# Fitting a minibinder to a clostridial heme-binding protein

How do you cover a strip of greasy side chains while accommodating the charges around it? That is the problem posed by this site on a heme-binding protein from Clostridia, where a helix rich in alanine and leucine lies among acidic and basic groups. Burying nonpolar surface is generally favorable, but burying a charge without a partner is costly. All structures and binding outcomes here are computed, not measured.

Target sequence: MNDTYAAKEITAALLDVLKAQGLCLKEALRLIEKAEKMAESIHVPMVITVVDQGGNMVAMHRMDDSLLASISISYSKAYTAAALRAPTEDAARDILPGQPLYGLQQTHPGRFCIFGGGLPIMKHGSLIGGLGVSGGTVEQDMAVARYALSAD

Starting binder, 77 residues: SRPEVLDLDDPDDRRLYDMVREGLRRRGYDVEDYFSPDEFARTVALGYRLLEAGASPAEIVRRLRRLYQAILRAAAQ

Predicted complex (target, then binder):
Amino acid sequence: MNDTYAAKEITAALLDVLKAQGLCLKEALRLIEKAEKMAESIHVPMVITVVDQGGNMVAMHRMDDSLLASISISYSKAYTAAALRAPTEDAARDILPGQPLYGLQQTHPGRFCIFGGGLPIMKHGSLIGGLGVSGGTVEQDMAVARYALSAD
Amino acid sequence: SRPEVLDLDDPDDRRLYDMVREGLRRRGYDVEDYFSPDEFARTVALGYRLLEAGASPAEIVRRLRRLYQAILRAAAQ
Repeated sequence: MNDTYAAKEITAALLDVLKAQGLCLKEALRLIEKAEKMAESIHVPMVITVVDQGGNMVAMHRMDDSLLASISISYSKAYTAAALRAPTEDAARDILPGQPLYGLQQTHPGRFCIFGGGLPIMKHGSLIGGLGVSGGTVEQDMAVARYALSAD
Repeated sequence: SRPEVLDLDDPDDRRLYDMVREGLRRRGYDVEDYFSPDEFARTVALGYRLLEAGASPAEIVRRLRRLYQAILRAAAQ
């Protein structure tokens, strides 16, 4: 049997297995640690949350001196990004008064956060989870989130 | 003669191991997040043996999933 052929078939099968498992704890912690490095570099203490593709908590780090409110907000941002498969700032446009999704937050009371700082975690077009960052301005939260998900 | 665990000192086994690892990495999965080297060597070896036995793609997925679930249960203890 050709090793190139075998490697291709085994890789395809393992992709199926790993996609079904979703985001693992080790990957979540690596993303959070990367976000913390950026938050430290801009001197803003943050709370960073990773949820899986079902919106369930995988990990949360609360940086020292971060805001109490950022605990629930970071979780809501991660959940919202996963649930809508989009950055949380994109959802904000569609839920303004007069827009098609006005009232969306009432379908998930206390769970949706519609301002920036949340990003979906994607692998080759497939959702595997959500990342939420809270502690600074919306722009700072988004910068930290984008850095955490950037290549390398 | 396919071992139950790839021998990473054997060039052919190491090549197969590295090809699957790189294939997963290109698809966004770092093997080290999911497997120890020994676990991955065993997983790839099982996949290879199933291919040699003529297993369907669906059977290979089922068997590799079963092995991965066993790996997860062992890590939780």

The binder's first helix lies against the target's Ala7, Ile10, Leu14 and Leu15. The loop after it reaches the target's Leu18, Glu27 and Arg30, and its second and third helices cover a stretch from the target's Met1 to Gln21. Each design makes several substitutions in the current lead, initially the starting binder, and is compared with that lead.

## The first helix and the loop beyond it

Q: Is it true that V20Y, E32Q, D33Q and R65H would leave binding unaffected?

A: No, binding is predicted to drop. The binder's Val20 packs against the target's Ala7 and Ile10, whereas the larger tyrosine keeps only Ile10. The two glutamines give up a backbone hydrogen bond to the target's Lys26 and a salt bridge to its Arg30, and histidine loses the salt bridge to its Asp16. Any of these losses could contribute.

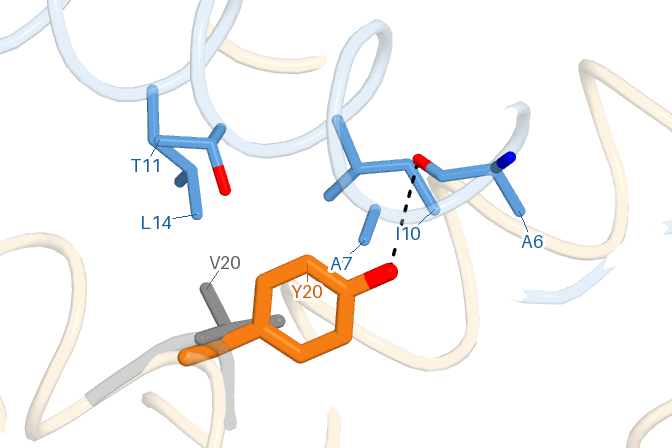
V20Y near the target's Ala7, Ile10 and Thr11, with the old binder laid onto the new pose; in close-ups the old side chain is gray, the new one orange and target residues blue. Dashes in these pictures mark polar contacts in a single prediction; a bond that most other predictions lack is treated as absent in the text.

Q: In what direction, if any, would V20L, L24Q and V61I move binding?

A: Sharply downward in the prediction, with no reliable placement of the binder. In the current lead, Leu24 rests on the target's Thr11, Leu14 and Leu15, a largely nonpolar patch that would ill suit glutamine's amide. The other substitutions enlarge valines facing the target's Ala7 and Ala13, so crowding is also possible.

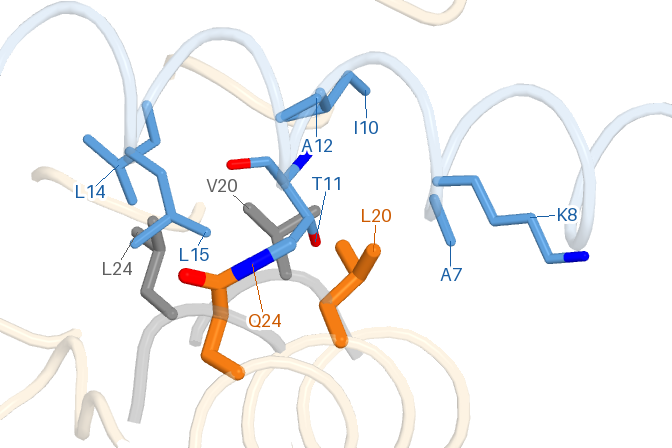
L24Q and V20L with the target's Ala7, Ile10, Thr11, Leu14 and Leu15.

Q: Would R26D, Y29Q and Y34W hurt the binder's grip?

A: No, binding should hold steady in the model. The binder's Tyr29 covers the target's Leu15, Leu18, Lys19 and Lys123, a patch that glutamine only grazes. Tryptophan keeps the packing of the binder's Tyr34 on the target's Leu18 and Cys24 and adds Gln21, but drops the hydrogen bond to Glu27. The binder's Arg26 has little contact to lose. The larger ring may offset the losses, but the substitutions are not carried forward.

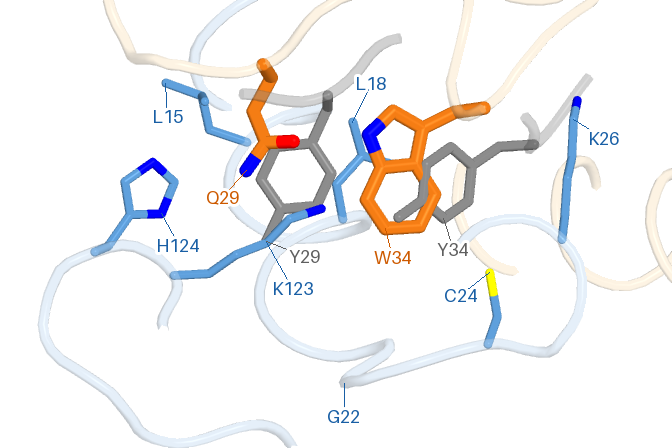
Y34W and Y29Q among the target's Leu15, Leu18, Cys24 and Lys123.

Q: What do M19F, Y29R and D33E do to binding?

A: They weaken predicted binding. The binder shifts, and none of the new side chains holds a lasting contact. Gone are the packing of its Met19 on the target's Thr4 and Ala7, the broad coverage by its Tyr29 and the salt bridge from its Asp33. Arginine may be a poor fit where the target already presents Lys19 and Lys123.

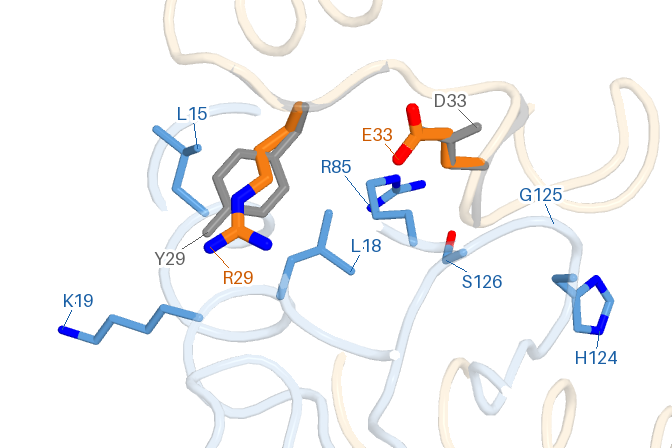
Y29R and D33E, with the old binder laid onto the new pose and the target's Leu15, Leu18, Lys19 and Arg85 drawn.

Q: Is it true that V20F, D30E, D33Q and E52K would leave binding unaffected?

A: No, predicted binding falls steeply, and the model cannot settle on a complex. Phenylalanine may be too bulky against the target's Ala7 and Ile10. The design also alters both aspartates that pair with the target's Arg30 and reverses the charge of the residue resting on its Met1, so the cause remains open.

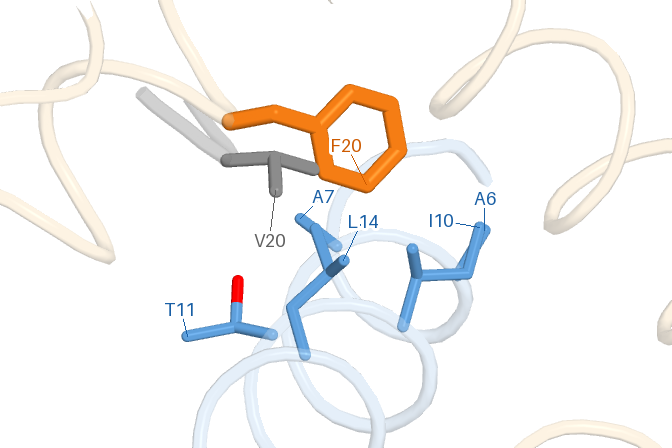
V20F beside the target's Ala6, Ala7, Ile10, Thr11 and Leu14.

Q: Which way, if at all, would V20E, R27M, G28I and Y68F move binding?

A: Far downward, by prediction, with no dependable docking. Glutamate brings a charge to the nonpolar seat of the binder's Val20. In the current lead, Arg27 and Gly28 make backbone hydrogen bonds to the target's His124 and Lys123, and replacing flexible glycine with branched isoleucine could distort that turn. Phenylalanine removes the hydroxyl from a ring lying on the target's Val17, Leu18 and Gln21.

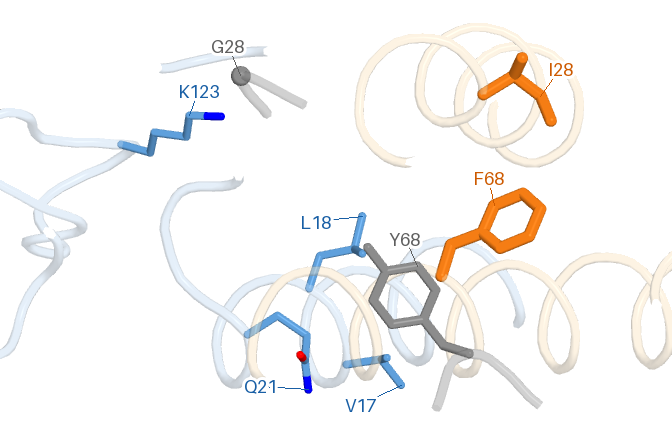
G28I and Y68F laid onto the earlier pose, with the target's Val17, Leu18, Gln21 and Lys123.

## The third helix and the polar rim

Q: Would R27K, E32D, T43M and V61D loosen the binder's grip?

A: Yes, predicted binding weakens. The binder adopts a different pose, with Lys27 on the target's Ala13 and Val17, whereas Arg27 lies on its Leu15 and His124. The binder's Asp32 loses the link to the target's Lys26, though Met43 still meets Leu14. In the current lead, Val61 packs on the target's Ala13 and Asp16, so an aspartate there could be repelled.

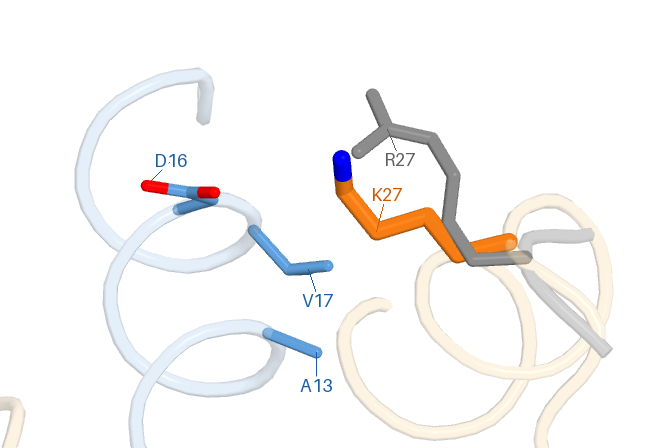
R27K near the target's Ala13, Asp16 and Val17, with the old binder laid onto the new pose.

Q: What do D33F, R65M and Y68E do to binding?

A: Nothing notable; computed binding holds steady. Phenylalanine trades a salt bridge to the target's Arg30 for packing along its Lys26, Glu27 and Arg30, and removes a negative charge from beside Glu27. Methionine keeps contact with the target's Val17 without pairing with Asp16. Glutamate leaves the target's Leu18 but hydrogen-bonds to Gln21. These exchanges may roughly cancel, and the current lead stays.

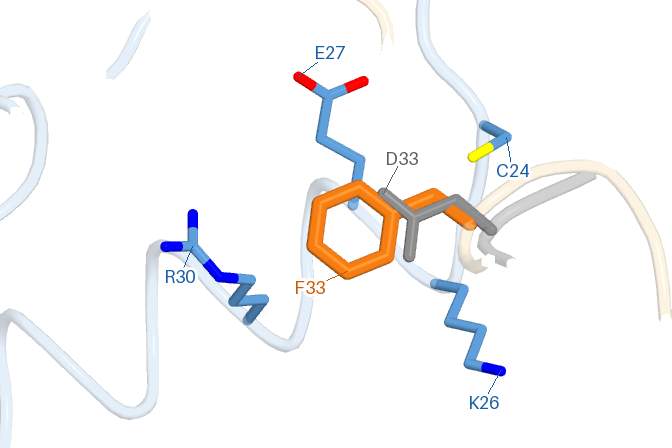
D33F against the target's Cys24, Lys26, Glu27 and Arg30.

Q: Is it true that D12L, M19E, R27K and Q69M would leave binding unaffected?

A: Yes, it is essentially unaffected in the prediction. Here the binder's Lys27 reproduces arginine's contacts with the target's Leu15 and His124, so lysine need not force a new pose. Glutamate keeps the target's Ala7 but loses Thr4, methionine settles against its Gln21, and position 12 still only brushes its Asp3. None of these is kept.

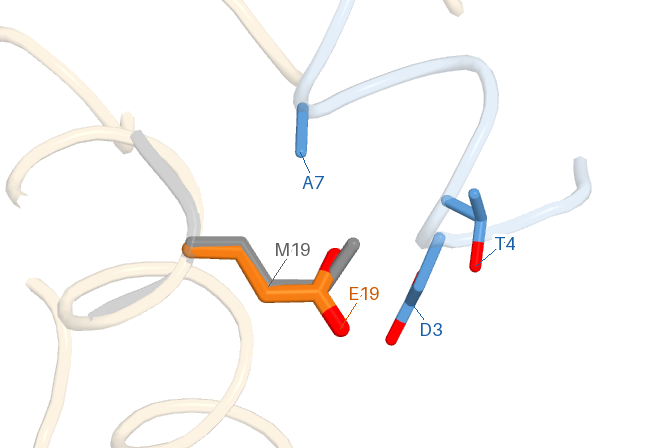
M19E with the target's Asp3, Thr4 and Ala7.

## The second helix and the nonpolar strip

Q: In what direction, if any, would Y29D, T43M, G47L and Y48V move binding?

A: Steeply downward, the model predicts, and it finds no convincing complex. Aspartate replaces a ring covering the target's Leu15 and Leu18 with a short, charged group. Leucine adds bulk where glycine skims the target's Ile10, and valine removes the ring lying on its Met1 and Ala6. Each could be disruptive, while T43M, facing the target's Leu14, is hard to judge in this company.

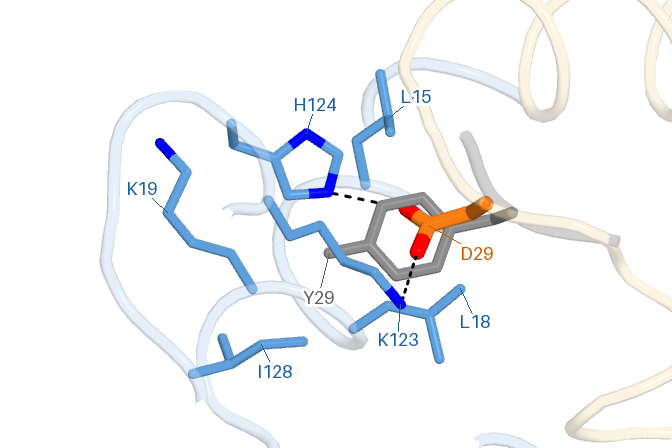
Y29D near the target's Leu15, Leu18, Lys19 and Lys123.

Q: Would V20S, R26E and T43M hurt the binder's grip?

A: No, binding is expected to hold steady. Serine gives up valine's packing on the target's Ala7 and Ile10, but a hydrogen bond involving the backbone now links it to the target's Thr11. Methionine packs on the target's Leu14 as threonine does, and position 26 stays peripheral. The binder's position 20 thus seems to tolerate a small polar residue. The current lead is unchanged.

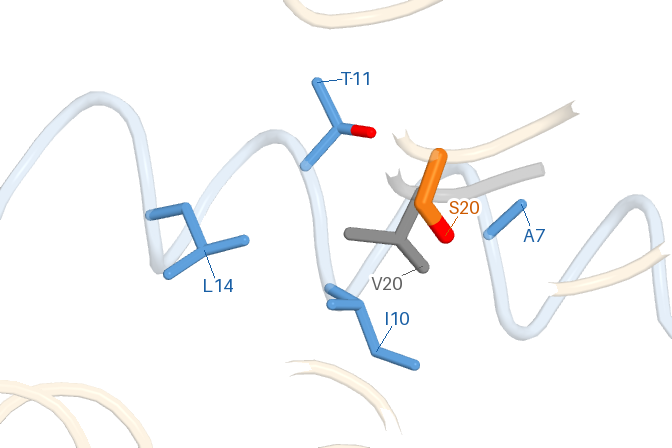
V20S beside the target's Ala7, Ile10, Thr11 and Leu14.

## The end of the first helix and the loop

Q: What do R26A, R27Y, D30H and V44A do to binding?

A: They greatly strengthen predicted binding, and this design becomes the current lead. Tyrosine packs on the target's Leu15 and His124 as arginine did, though without the backbone hydrogen bond. Histidine exchanges a salt bridge with the target's Arg30 for a hydrogen bond and packing. The alanines replace residues that hardly reach the target. A rigid ring may cover Leu15 better, and alanine favors helices, but the contacts do not explain so large a gain or single out its source.

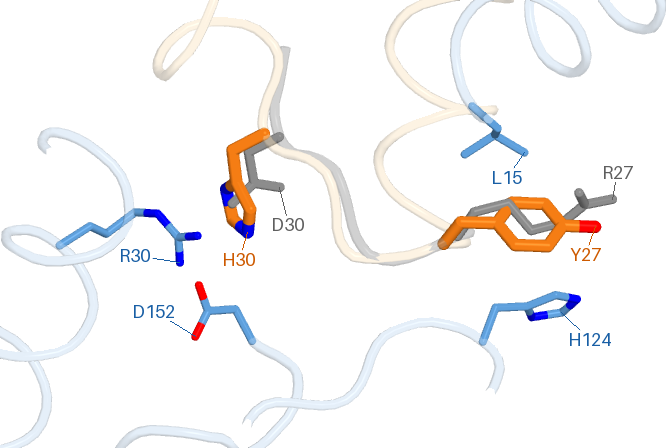
R27Y and D30H with the target's Leu15, Arg30, His124 and Asp152.

Q: Is it true that R2N, V20D and Y29L would leave binding unaffected?

A: No, predicted binding drops a long way, with no trustworthy pose. Asparagine cannot keep the salt bridge from the binder's Arg2 to the target's Asp3, and leucine may cover less of the target's Leu15, Leu18 and Lys123 than tyrosine. Aspartate is small but, unlike serine, charged, which probably makes it costly to bury against the target's Ala7 and Ile10.

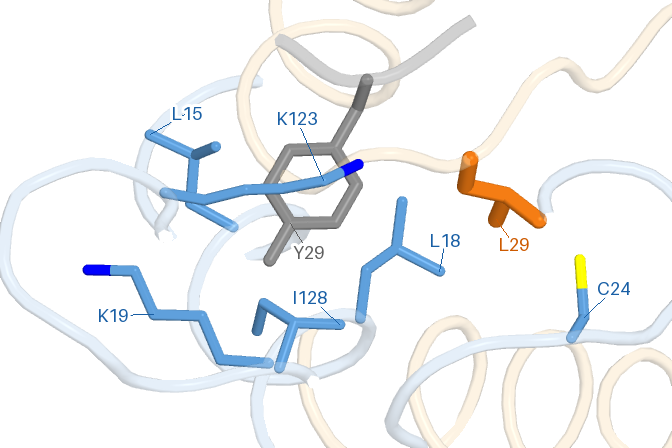
Y29L laid onto the earlier pose, with the target's Leu15, Leu18, Lys19 and Lys123.

Q: Which way, if at all, would D33F, Y48W and R65N move binding?

A: Downward, according to the model. Phenylalanine again packs along the target's Lys26, Glu27 and Arg30, but the binder loses its Asp33 salt bridge and the hydrogen bond from its Tyr34 to Glu27. Tryptophan keeps the target's Met1 and loses Ala6, and asparagine forfeits the salt bridge to its Asp16. Since D33F and the loss of that last bridge were tolerated together earlier, neither is a sure culprit.

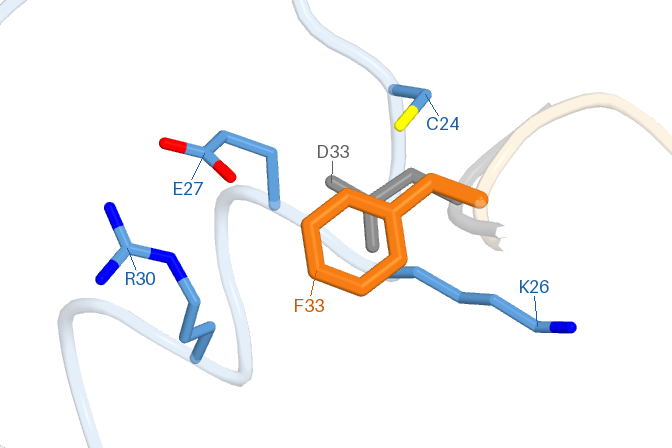
D33F alongside the target's Cys24, Lys26, Glu27 and Arg30.

Q: Would Y27R, H30D, A44V and I60V loosen the binder's grip?

A: Yes, they weaken predicted binding. Three restore starting residues: arginine lies on the target's Leu15 and His124, aspartate pairs with its Arg30, and valine grazes its Ile10. The binder's position 60 scarcely meets the target's Ala13 with either side chain. Because the binder keeps Ala26, at least part of the earlier gain probably comes from positions 27, 30 or 44, though I60V clouds the comparison.

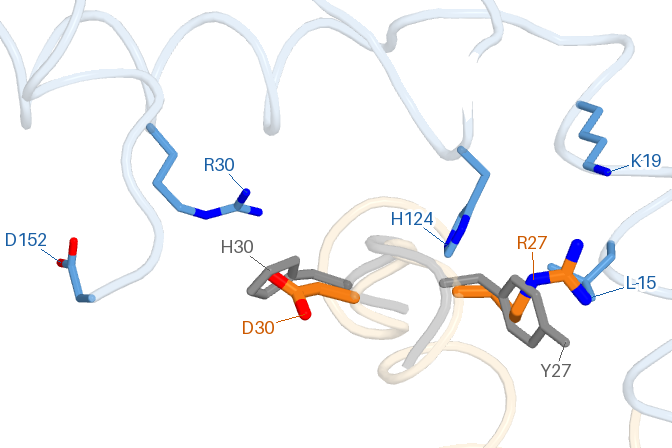
Y27R and H30D near the target's Leu15, Lys19, Arg30, His124 and Asp152.

## The central leucines and their borders

Q: What do R15K, L24W, Y34M and L51H do to binding?

A: They weaken it greatly in the prediction, leaving the binder's position uncertain. In the current lead, Leu51 nestles among the target's Met1, Ala6, Glu9 and Ile10, where histidine may be too polar. Tryptophan may overfill the space beside the target's Leu14 and Leu15, and methionine lacks the hydroxyl for the hydrogen bond to its Glu27. R15K preserves the charge.

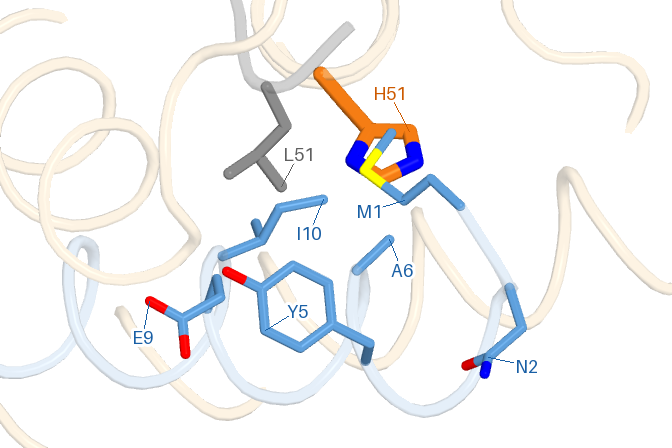
L51H laid onto the earlier pose, with the target's Met1, Ala6, Glu9 and Ile10.

Q: Is it true that L24M, H30S and V61D would leave binding unaffected?

A: No, binding is predicted to fall. Methionine keeps leucine's contacts and also reaches the target's Leu18, but serine largely loses touch with its Arg30. Aspartate loses valine's packing on the target's Ala13 and Asp16, and the salt bridge from the binder's Arg65 to Asp16 disappears. Both designs carrying V61D fare worse, consistent with an acid being unwelcome beside another acid.

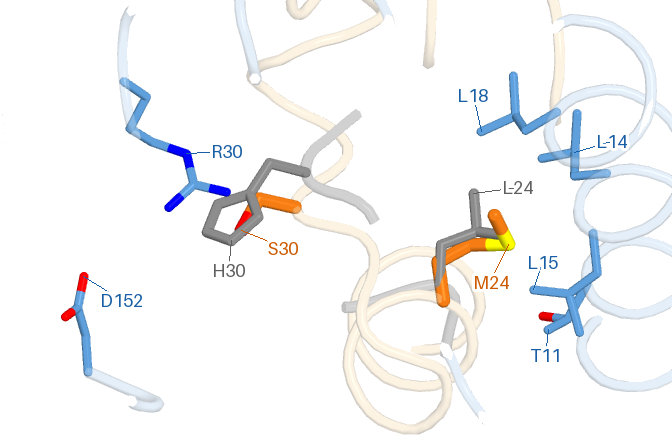
L24M and H30S with the target's Thr11, Leu14, Leu15, Leu18 and Arg30.

Q: In what direction, if any, would D12R, Y29W and F35P move binding?

A: Strongly downward in the model. Arginine gains a salt bridge to the target's Asp3, but tryptophan keeps only the target's Leu18, losing Leu15 and Lys123. Proline abandons the contact that the binder's Phe35 makes with Leu18, and the neighboring Tyr34 loses the target's Leu18, Cys24 and Glu27. Proline's constrained backbone or tryptophan's bulk may have reshaped the loop.

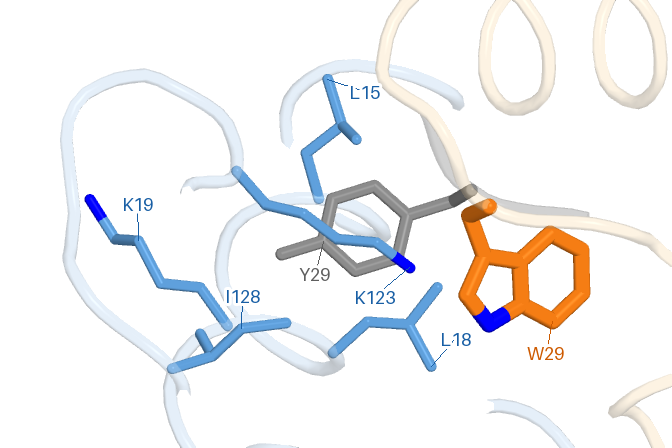
Y29W among the target's Leu15, Leu18, Lys19, Lys123 and Ile128.

Q: Would H30R, T43M and A75R hurt the binder's grip?

A: No, they improve predicted binding, and this design becomes the current lead. The binder's new Arg30 gives up histidine's hydrogen bond but still packs on the target's Arg30, and it reaches the target's Asp152 to form a salt bridge that may outweigh the like-charge repulsion. The binder's Met43 stays on the target's Leu14, its Leu72 now packs on the target's Gln21, and its Arg75 makes no lasting contact. No substitution can take sole credit.

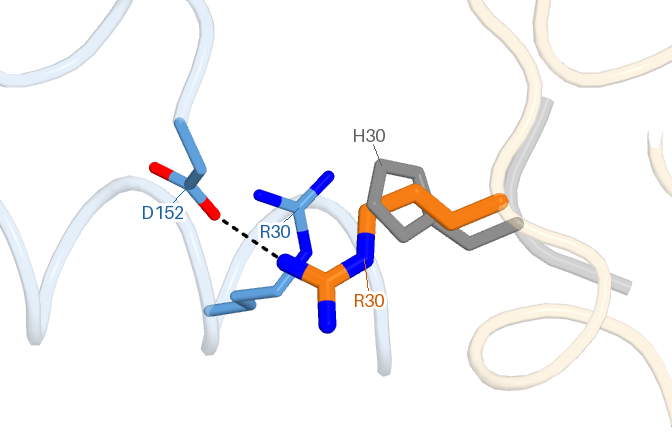
H30R with the target's Arg30 and Asp152.

## What the target wants from a binder

That last design is the best overall. It carries R26A, R27Y, D30R, T43M, V44A and A75R relative to the start, and is predicted to bind far better, with a confidently modelled interface.

Final sequence: SRPEVLDLDDPDDRRLYDMVREGLRAYGYRVEDYFSPDEFARMAALGYRLLEAGASPAEIVRRLRRLYQAILRARAQ

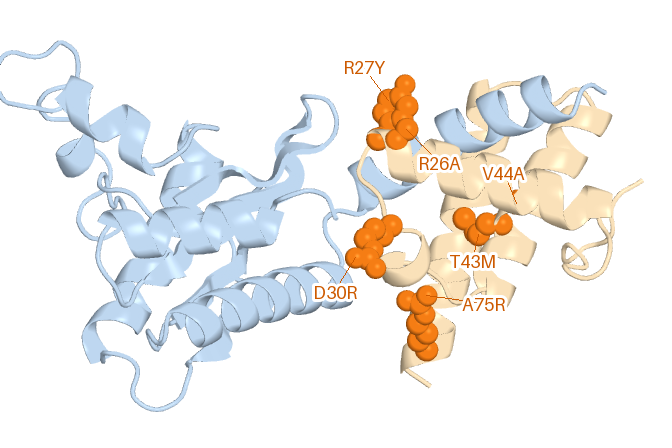
The whole final complex, with the target pale blue, the binder pale orange and the side chains that differ from the start as orange spheres.

The predictions favor well-fitted nonpolar coverage of the target's helix, although grouped substitutions make each preference an inference. The binder's position 20 seems to need a small, uncharged side chain against the target's Ala7 and Ile10, with valine retained and serine tolerated. Leucine at binder positions 24, 51 and 64, methionine at 43 and valine at 61 complete the core.

Around that core, the predictions favor aromatic rings. The binder's Tyr27, Tyr29, Tyr34, Phe35 and Tyr68 cover the target's Leu15 and Leu18, and its Tyr48 covers the target's Met1 and Ala6. At the rim, the best design pairs its Arg2, Arg30, Asp33 and Arg65 with the target's Asp3, Asp152, Arg30 and Asp16, respectively, though the last two bridges appear negotiable.

The predictions argue against bulk or negative charge at binder position 20, glutamine or tryptophan at 24, and aspartate at 61. They also favor keeping Gly28, Tyr29 and Phe35, which probably hold the binder's loop against the target's Leu18 and Lys123.